# Replacements in a minibinder against a Streptomyces Knr4/Smi1-like protein

The target is a Knr4/Smi1-like domain-containing protein from Streptomyces.

Target sequence: MSIESLEAALPGLVAQRLEVPRRIDWQVLFDGLRTGLPDDYIALAESYPRLGIGQFLSVTSPAPGGEAEFVEGTREDLAGAEDMAQKEMLGGYPAFPESGGLLPWGGSIDGDEFYWRTEGQPNEWTVVVAGRNDDWFHYEGSLSSYLAWLCSGTAEPHGLPPNFPGPEPVVSVG

Starting binder sequence: GLVEILSKYGSGRYAYTIARRMERRGKKDPEVYELYEEFLEKLEDVKTMEEANELWDRIKEKVIEVAKRKGWNGPFELLR

Here is the predicted structure of the unmutated complex.
């Protein structure tokens, strides 16, 4: 499981782990989006669904039995991202499924958006963050390493609120 | 609609995302749907990024109040 670094970096997270992994039908997502997904995201969604940090950032998670709805919502978000890309509003990135295109995995209650930059194989994907004030940041690592860095207590995340996530981030699962 | 709103102030991509999420949740919750309609209506009068941020901050507080009254899992119900 590639989420062990996040678990080590974020005190109290393991206490929130589901005792029984969810039974998400990942093949519905793979078929519907025509891509695999990173192993760390899959592990995160199975054990820590809809991980919330600081009552601010939420990581998306399909629900068991709701996989088709999740795919449809993602496709709608991607259509919006494509329209924004055509209007030069997507930070110079294309929208997934173009190579290196942005695929959303999270958002904030202020409308900040968190994406994969889908360059290469899914386990090689990195993170792009679009702050609500058009502050763009590319993190050269995985989703789980980004979250671990963000919660380390020493991150100064560009484009996010200066006091987020703070020295003792509140975590929740839903 | 949302494309027209985005065209008005260029950097309003987050308003698109928020409006989409409010619409989705509003299909199941009339109070959220009313807030979604208020957000869209007032966005038509917004001329700057600062005005858009101020509008969302006010609407967000109303969404948080709805969440508290309904016992939602914090403010994240809008993000689902």
């Amino acid at each position: 499981m590639s989420i062990e670094s996040l678990e080590a970096a974020l005190p109290g997270l393991v206490a929130q782990r589901l005792e029984v992994p969810r039974r998400i039908d990942w093949q519905v997502l793979f078929d519907g989006l025509r891509t695999g997904l990173p192993d760390d995201y899959i592990a995160l969604a199975e054990s820590y669904p809809r991980l919330g940090i600081g009552q601010f950032l939420s990581v998306t998670s399909p629900a068991p039995g709701g996989e088709a709805e999740f795919v449809e919502g993602t496709r709608e978000d991607l259509a919006g991202a494509e329209d924004m890309a055509q209007k030069e509003m997507l930070g110079g990135y294309p929208a997934f499924p173009e190579s290196g295109g942005l695929l959303p995995w999270g958002g904030s209650i202020d409308g900040d958006e968190f994406y994969w930059r889908t360059e290469g194989q899914p386990n090689e994907w990195t993170v792009v963050v679009a702050g609500r004030n058009d502050d763009w940041f590319h993190y050269e690592g995985s989703l789980s390493s980004y979250l671990a860095w963000l919660c380390s207590g020493t991150a100064e995340p560009h484009g996010l609120p200066p006091n987020f996530p703070g020295p003792e981030p509140v975590v929740s699962v839903g | 609609g949302l494309v027209e709103i985005l065209s008005k102030y260029g950097s309003g991509r987050y308003a698109y995302t928020i409006a989409r999420r409010m619409e989705r949740r509003g299909k199941k919750d009339p109070e959220v749907y009313e807030l979604y309609e208020e957000f869209l209506e007032k966005l038509e009068d917004v001329k700057t990024m600062e005005e858009a941020n101020e509008l969302w901050d006010r609407i967000k507080e109303k969404v948080i109040e709805v969440a508290k009254r309904k016992g939602w899992n914090g403010p994240f119900e809008l993000l689902r």

All structures and changes in binding described here are computed predictions, not measurements.

1. The mutant L6G+K60E scores below the starting binder, which remains the working design. In binder helix 3, K60 lies against target I109 and forms a salt bridge with target D110. Glutamate pairs with target R132 instead, but brings a negative charge near D110, a likely cost. Loop position 6 hardly meets the target as either residue.

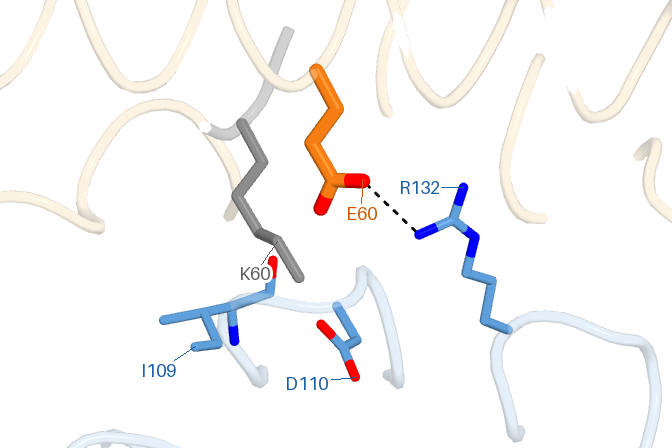
K60E near target I109, D110 and R132, with the old side chain gray, the new one orange and target residues blue. Only one of the repeated predictions is pictured each time, with dashes for its possible hydrogen bonds; only those that persist from model to model count as bonds in the text.

2. R21I+W56Q scores far below the working design and is dropped. R21, in helix 1, forms a salt bridge with target E113, while W56, in helix 3, covers target I109 and hydrogen-bonds to its backbone. The mutant cannot be placed reliably on the target, so its contacts are unknown. Losing a charge pair and a broad aromatic surface together may explain the drop.

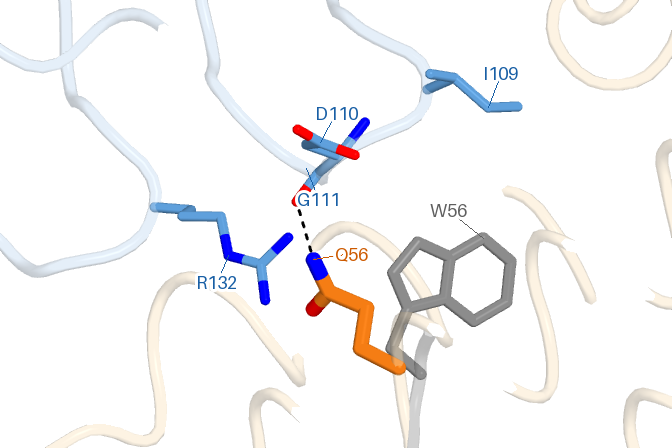
W56Q with target I109, D110, G111 and R132.

3. P75V+L79S is superior by the score and becomes the working design. Both positions lie in helix 4. P75 touches only target I109, whereas valine rests on target G52, Q55 and F56. Serine gives up some of the leucine's packing but hydrogen-bonds to target S58 and stays against S108 and I109. Either the new nonpolar contact or the small hydroxyl partner could be responsible.

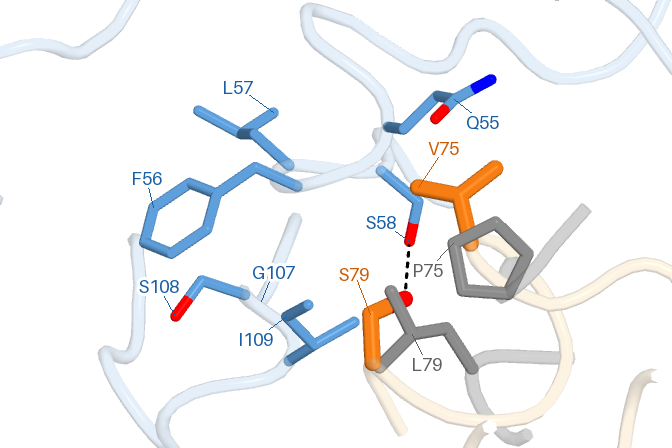
P75V and L79S with target Q55, F56, L57, S58 and G107 to I109.

4. R21L+S79Y falls far below the working design and is discarded. Leucine loses the arginine's salt bridge to target E113 and its hydrogen bond to the target S108 backbone. Tyrosine finds hydrogen bonds to target R50 and S108 but loses the one to S58, and binder V75 leaves target Q55 and F56. The large ring may disturb the seating of helix 4, though its effect is not isolated.

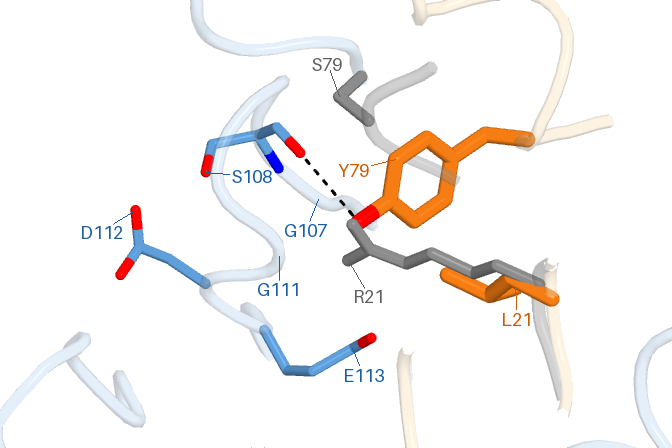
R21L and S79Y near target G107, S108 and G111 to E113, with the old binder superposed on the new pose.

5. R80M scores level with the working design and is not adopted. The binder's terminal arginine touches target T60 and pairs with target D77; methionine lies against target R50 instead. The salt bridge appears dispensable, at least when another contact takes its place.

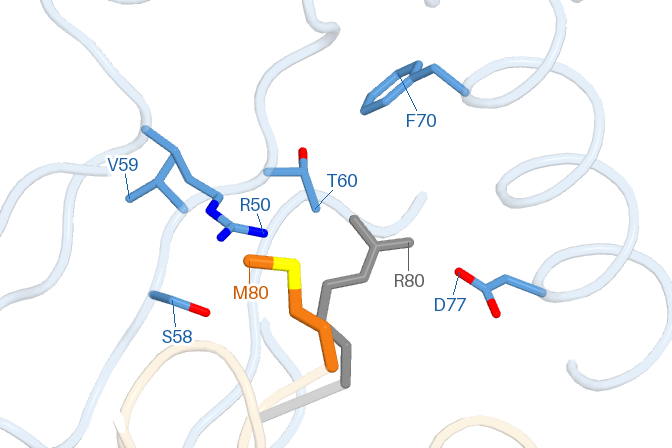
R80M with target R50, S58, T60, F70 and D77.

6. By the score, R13F is far inferior, and it is rejected. In helix 1, R13 lies along target M84, A130 and W136 and donates hydrogen bonds to the backbones of target G111 and G131. Phenylalanine keeps that packing and also reaches target L90, E113 and Y115, but cannot make either bond. This site seems to need a polar tip as well as a nonpolar stem.

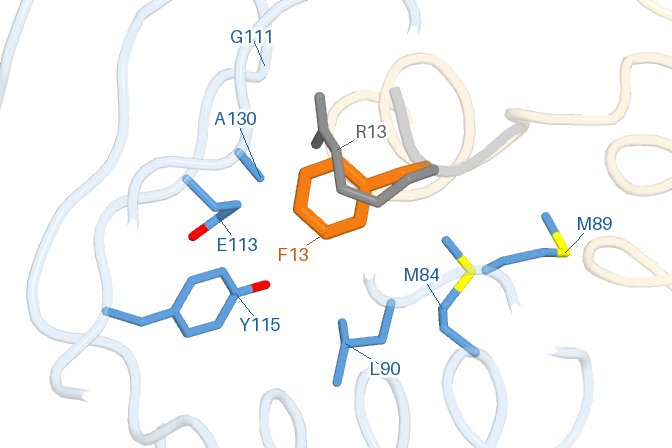
R13F with target M84, M89, L90, G111, E113, Y115 and A130.

7. Y14E+R21I scores below the working design and is set aside. Y14, in helix 1, rests on target G111 and R132. Glutamate still touches R132 but loses G111 and approaches the like charge of target D112. Isoleucine at 21 makes neither of the arginine's polar contacts. Both replacements plausibly suit this acidic stretch poorly.

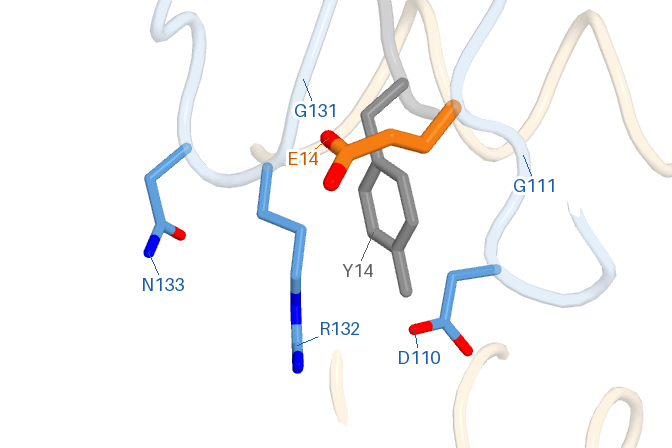
Y14E with target D110, G111, G131, R132 and N133.

8. F76M leaves the score essentially unchanged, and phenylalanine is retained. From helix 4, the ring touches target R50, L51, G52, S58 and the chain end, S172 to G174. Methionine keeps only R50. The contacts do not explain why this loss costs so little.

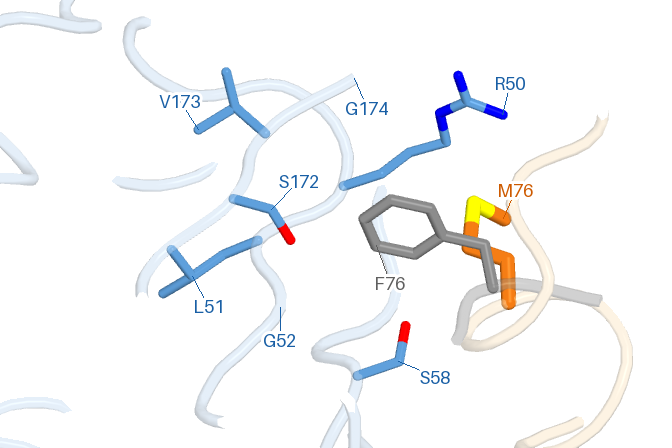
F76M with target R50 to G52, S58 and S172 to G174.

9. The mutant R24T+S79E is far inferior by the score and goes no further. R24, in helix 1, loses its salt bridge to target D77, and position 79 loses its hydrogen bond to target S58. Neither new residue makes a lasting contact, and binder V75 again leaves target Q55 and F56. Two separate parts of the interface are affected, and either may account for the drop.

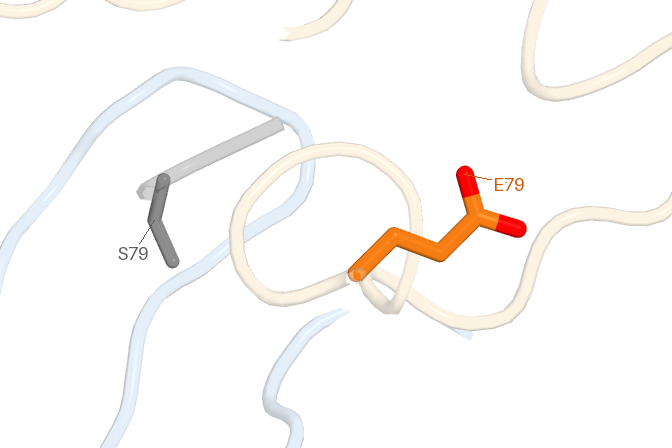
S79E, with the old binder superposed on the new pose and no target residue near enough to draw.

10. V3E+S79Q scores below the working design, which stands. V3, in the binder's opening loop, touches target M89, whereas glutamate finds no partner. Glutamine at 79 reaches only target G107, giving up S58, S108 and I109. A longer polar side chain apparently cannot reproduce the serine's fit, although the lost valine contact may also matter.

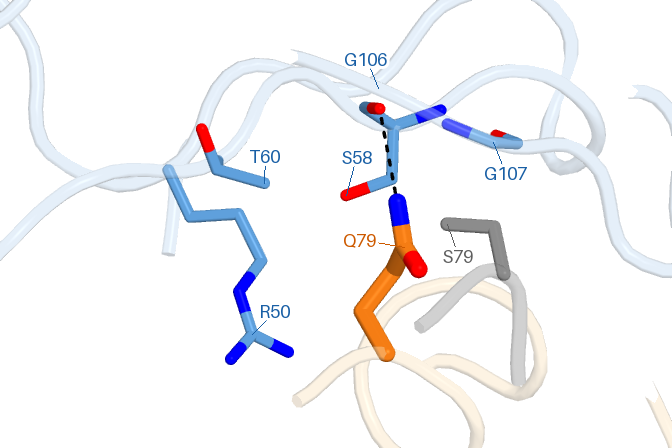
S79Q near target R50, S58, T60, G106 and G107, with the old binder superposed on the new pose.

11. N53L+V75H is inferior by the score and is not kept. In helix 3, leucine preserves the asparagine's contact with target R132 but cannot hydrogen-bond to target N133. Histidine at 75 keeps target Q55 and bonds to target S172, while losing G52 and F56. The new bond seems not to repay the combined losses.

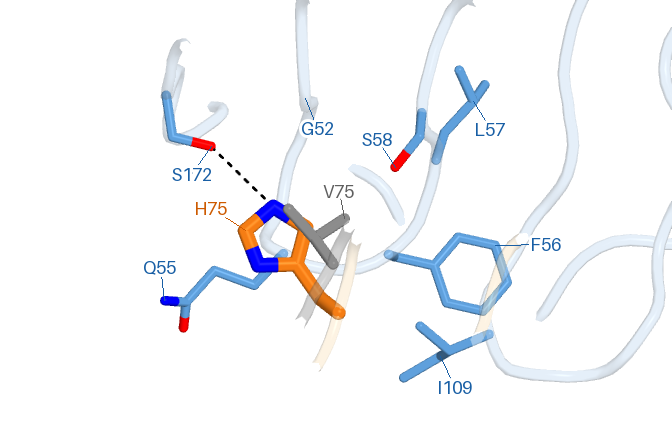
V75H with target G52, Q55 to S58, I109 and S172.

12. R21K scores below the working design, so arginine stays. Lysine preserves the salt bridge to target E113 but loses the hydrogen bond to the target S108 backbone. This single replacement suggests that charge alone is insufficient: the broad guanidinium group can serve both partners. The reading also fits the lower scores of the isoleucine and leucine mutants.

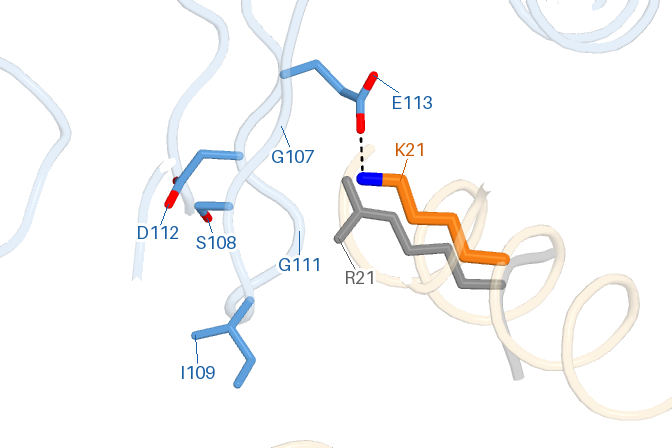
R21K with target G107 to I109 and G111 to E113.

13. With K60I+R80H the score falls below that of the working design, and neither replacement is kept. Isoleucine touches target D110 without offsetting its charge and loses target I109. Histidine retains target T60, adds F70 and exchanges the D77 salt bridge for a hydrogen bond. Since position 80 tolerates methionine, the lost lysine is the likelier cause, though this is not tested alone.

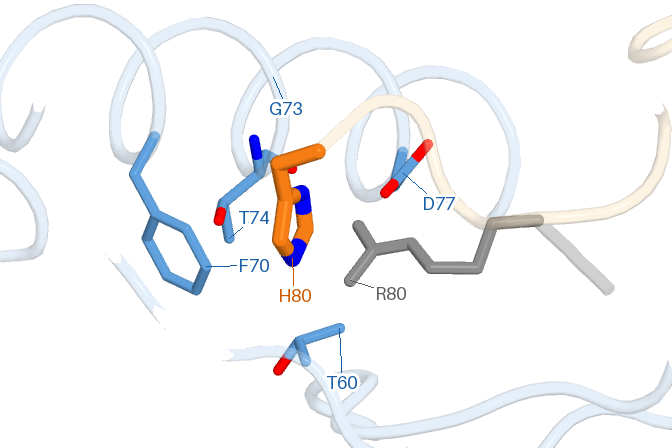
R80H near target T60, F70, G73, T74 and D77, with the old binder superposed on the new pose.

14. Y14F scores far above the working design and replaces it. Only a hydroxyl is removed, and the ring still rests on target G111 and R132. Nearby, binder R13 gains a hydrogen bond to the target A130 backbone, and binder N53 gains one to target R132. Both also appear in mutants that do not improve, so the contacts leave the size of the gain unexplained. The hydroxyl may carry a desolvation cost with no bond to repay it.

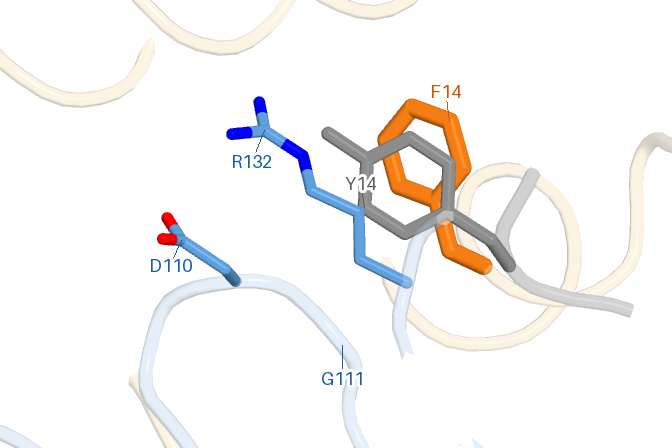
Y14F with target D110, G111 and R132.

15. G74N+R80Y is inferior by the score and is dropped. In helix 4, glycine only grazes target I109, while asparagine hydrogen-bonds to target S58. Tyrosine at 80 trades target T60 and the D77 salt bridge for F70 and G73. The binder shifts, and its V75 loses target Q55 and F56, which may outweigh the new contacts.

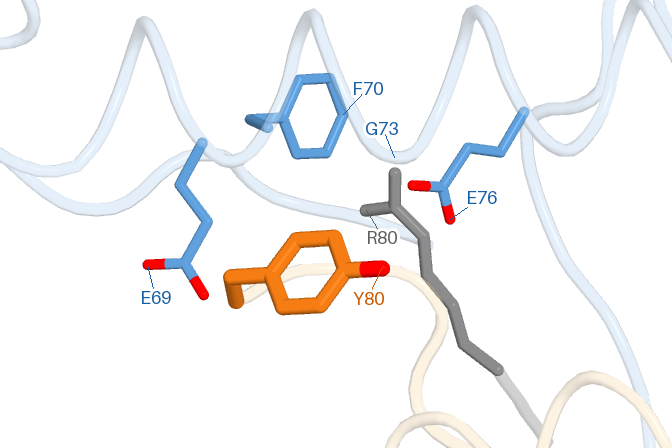
R80Y near target E69, F70, G73 and E76, with the old binder superposed on the new pose.

16. T17F+R80D scores far below the working design and is discarded. In helix 1, T17 touches target E113; phenylalanine spreads onto target D77 and M84 as well. Aspartate at 80 loses T60 and D77 and only brushes target A63. The binder moves, and its R13 and Y16 lose hydrogen bonds to target G111 and D83. Crowding at 17 and repulsion between D80 and target D77 are both plausible causes.

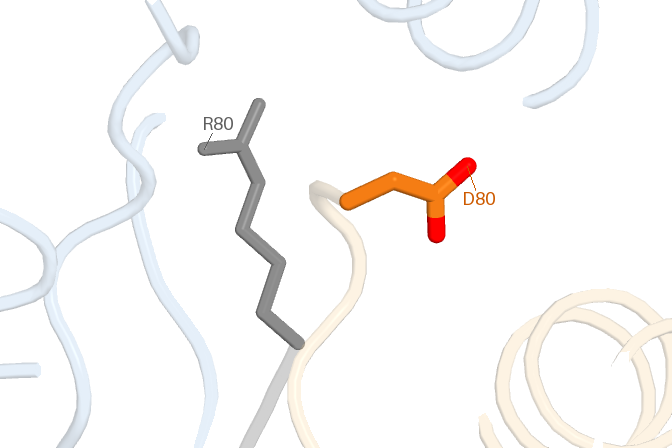
R80D, with the old binder superposed on the new pose and no target residue near enough to draw.

17. The score is about the same for G12A, and glycine is retained. This helix 1 position only skims target M89, and alanine makes no persistent contact. The added methyl group seems to matter little at the edge of the interface.

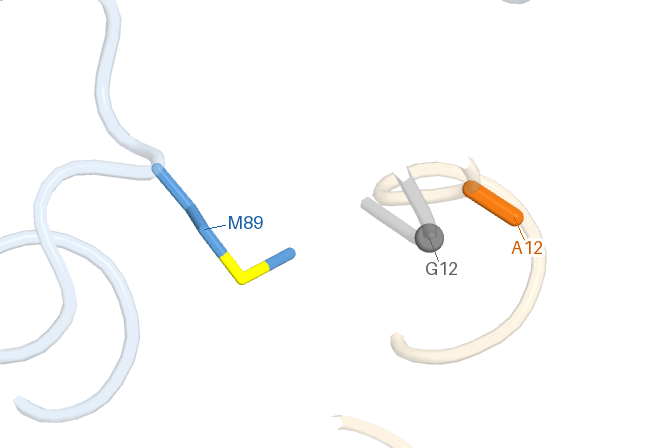
G12A beside target M89.

18. G10Y+M22A scores above the working design and is carried forward. Neither loop position 10 nor helix 1 position 22 holds a contact with the target, before or after. Binder R13 and Y16 now reach target M89, and Y16 packs against target D83, while binder N53 loses hydrogen bonding to target R132. An indirect adjustment of helix 1 is possible, but neither replacement can be credited separately.

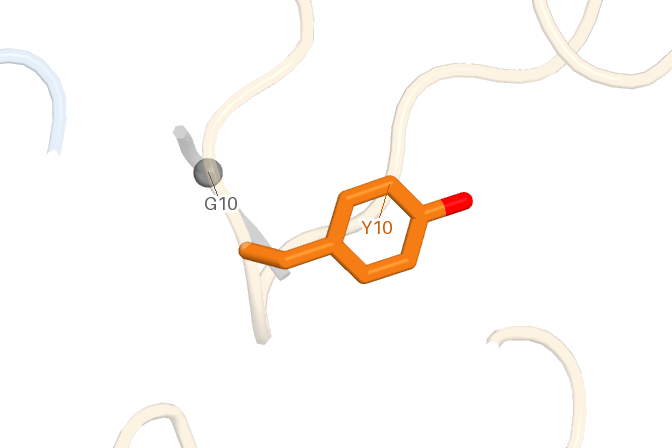
G10Y, with the old binder superposed on the new pose and no target residue near enough to draw.

The best design carries G10Y+Y14F+M22A+P75V+L79S. It scores far above the starting binder, and its interface is predicted with confidence.

Final binder sequence: GLVEILSKYYSGRFAYTIARRAERRGKKDPEVYELYEEFLEKLEDVKTMEEANELWDRIKEKVIEVAKRKGWNGVFELSR

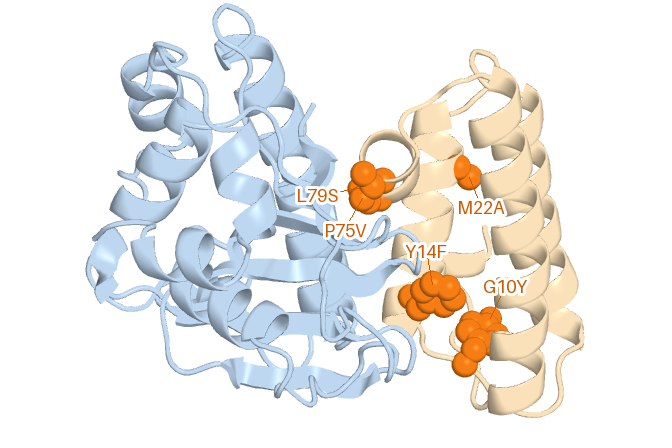
The final complex, with the target pale blue, the binder pale orange and side chains that differ from the start as orange spheres.

The predictions favor a binder that meets this target with three helices. In helix 1, the clearest preferences come from single replacements: arginine at 13 to bond with the target backbone at G111, A130 and G131, phenylalanine at 14 against target G111 and R132, and arginine at 21 to reach the target S108 backbone. Binder Y16 and T17 hydrogen-bond to target D83 and E113, and binder R20 and R24 pair with target D77.

In helix 3, the favored design has aromatic W56 and positive K60 at the target's I109–D110 loop, and polar N53 bonded to target N133. In helix 4, it has compact, nonpolar V75 against target G52 to L57 and small S79 bonded to target S58. These preferences rest on paired replacements and are less certain. Positions 76 and 80 each accept methionine, and position 12 accepts alanine.

The predictions disfavor removing the arginines at 13 and 21, even for lysine at 21. On the evidence of paired replacements, they also disfavor acidic residues facing target D77, D110 or D112, and bulky residues at 17 or 79. Extra packing is not expected to improve binding when it costs the hydrogen bonds to the target backbone.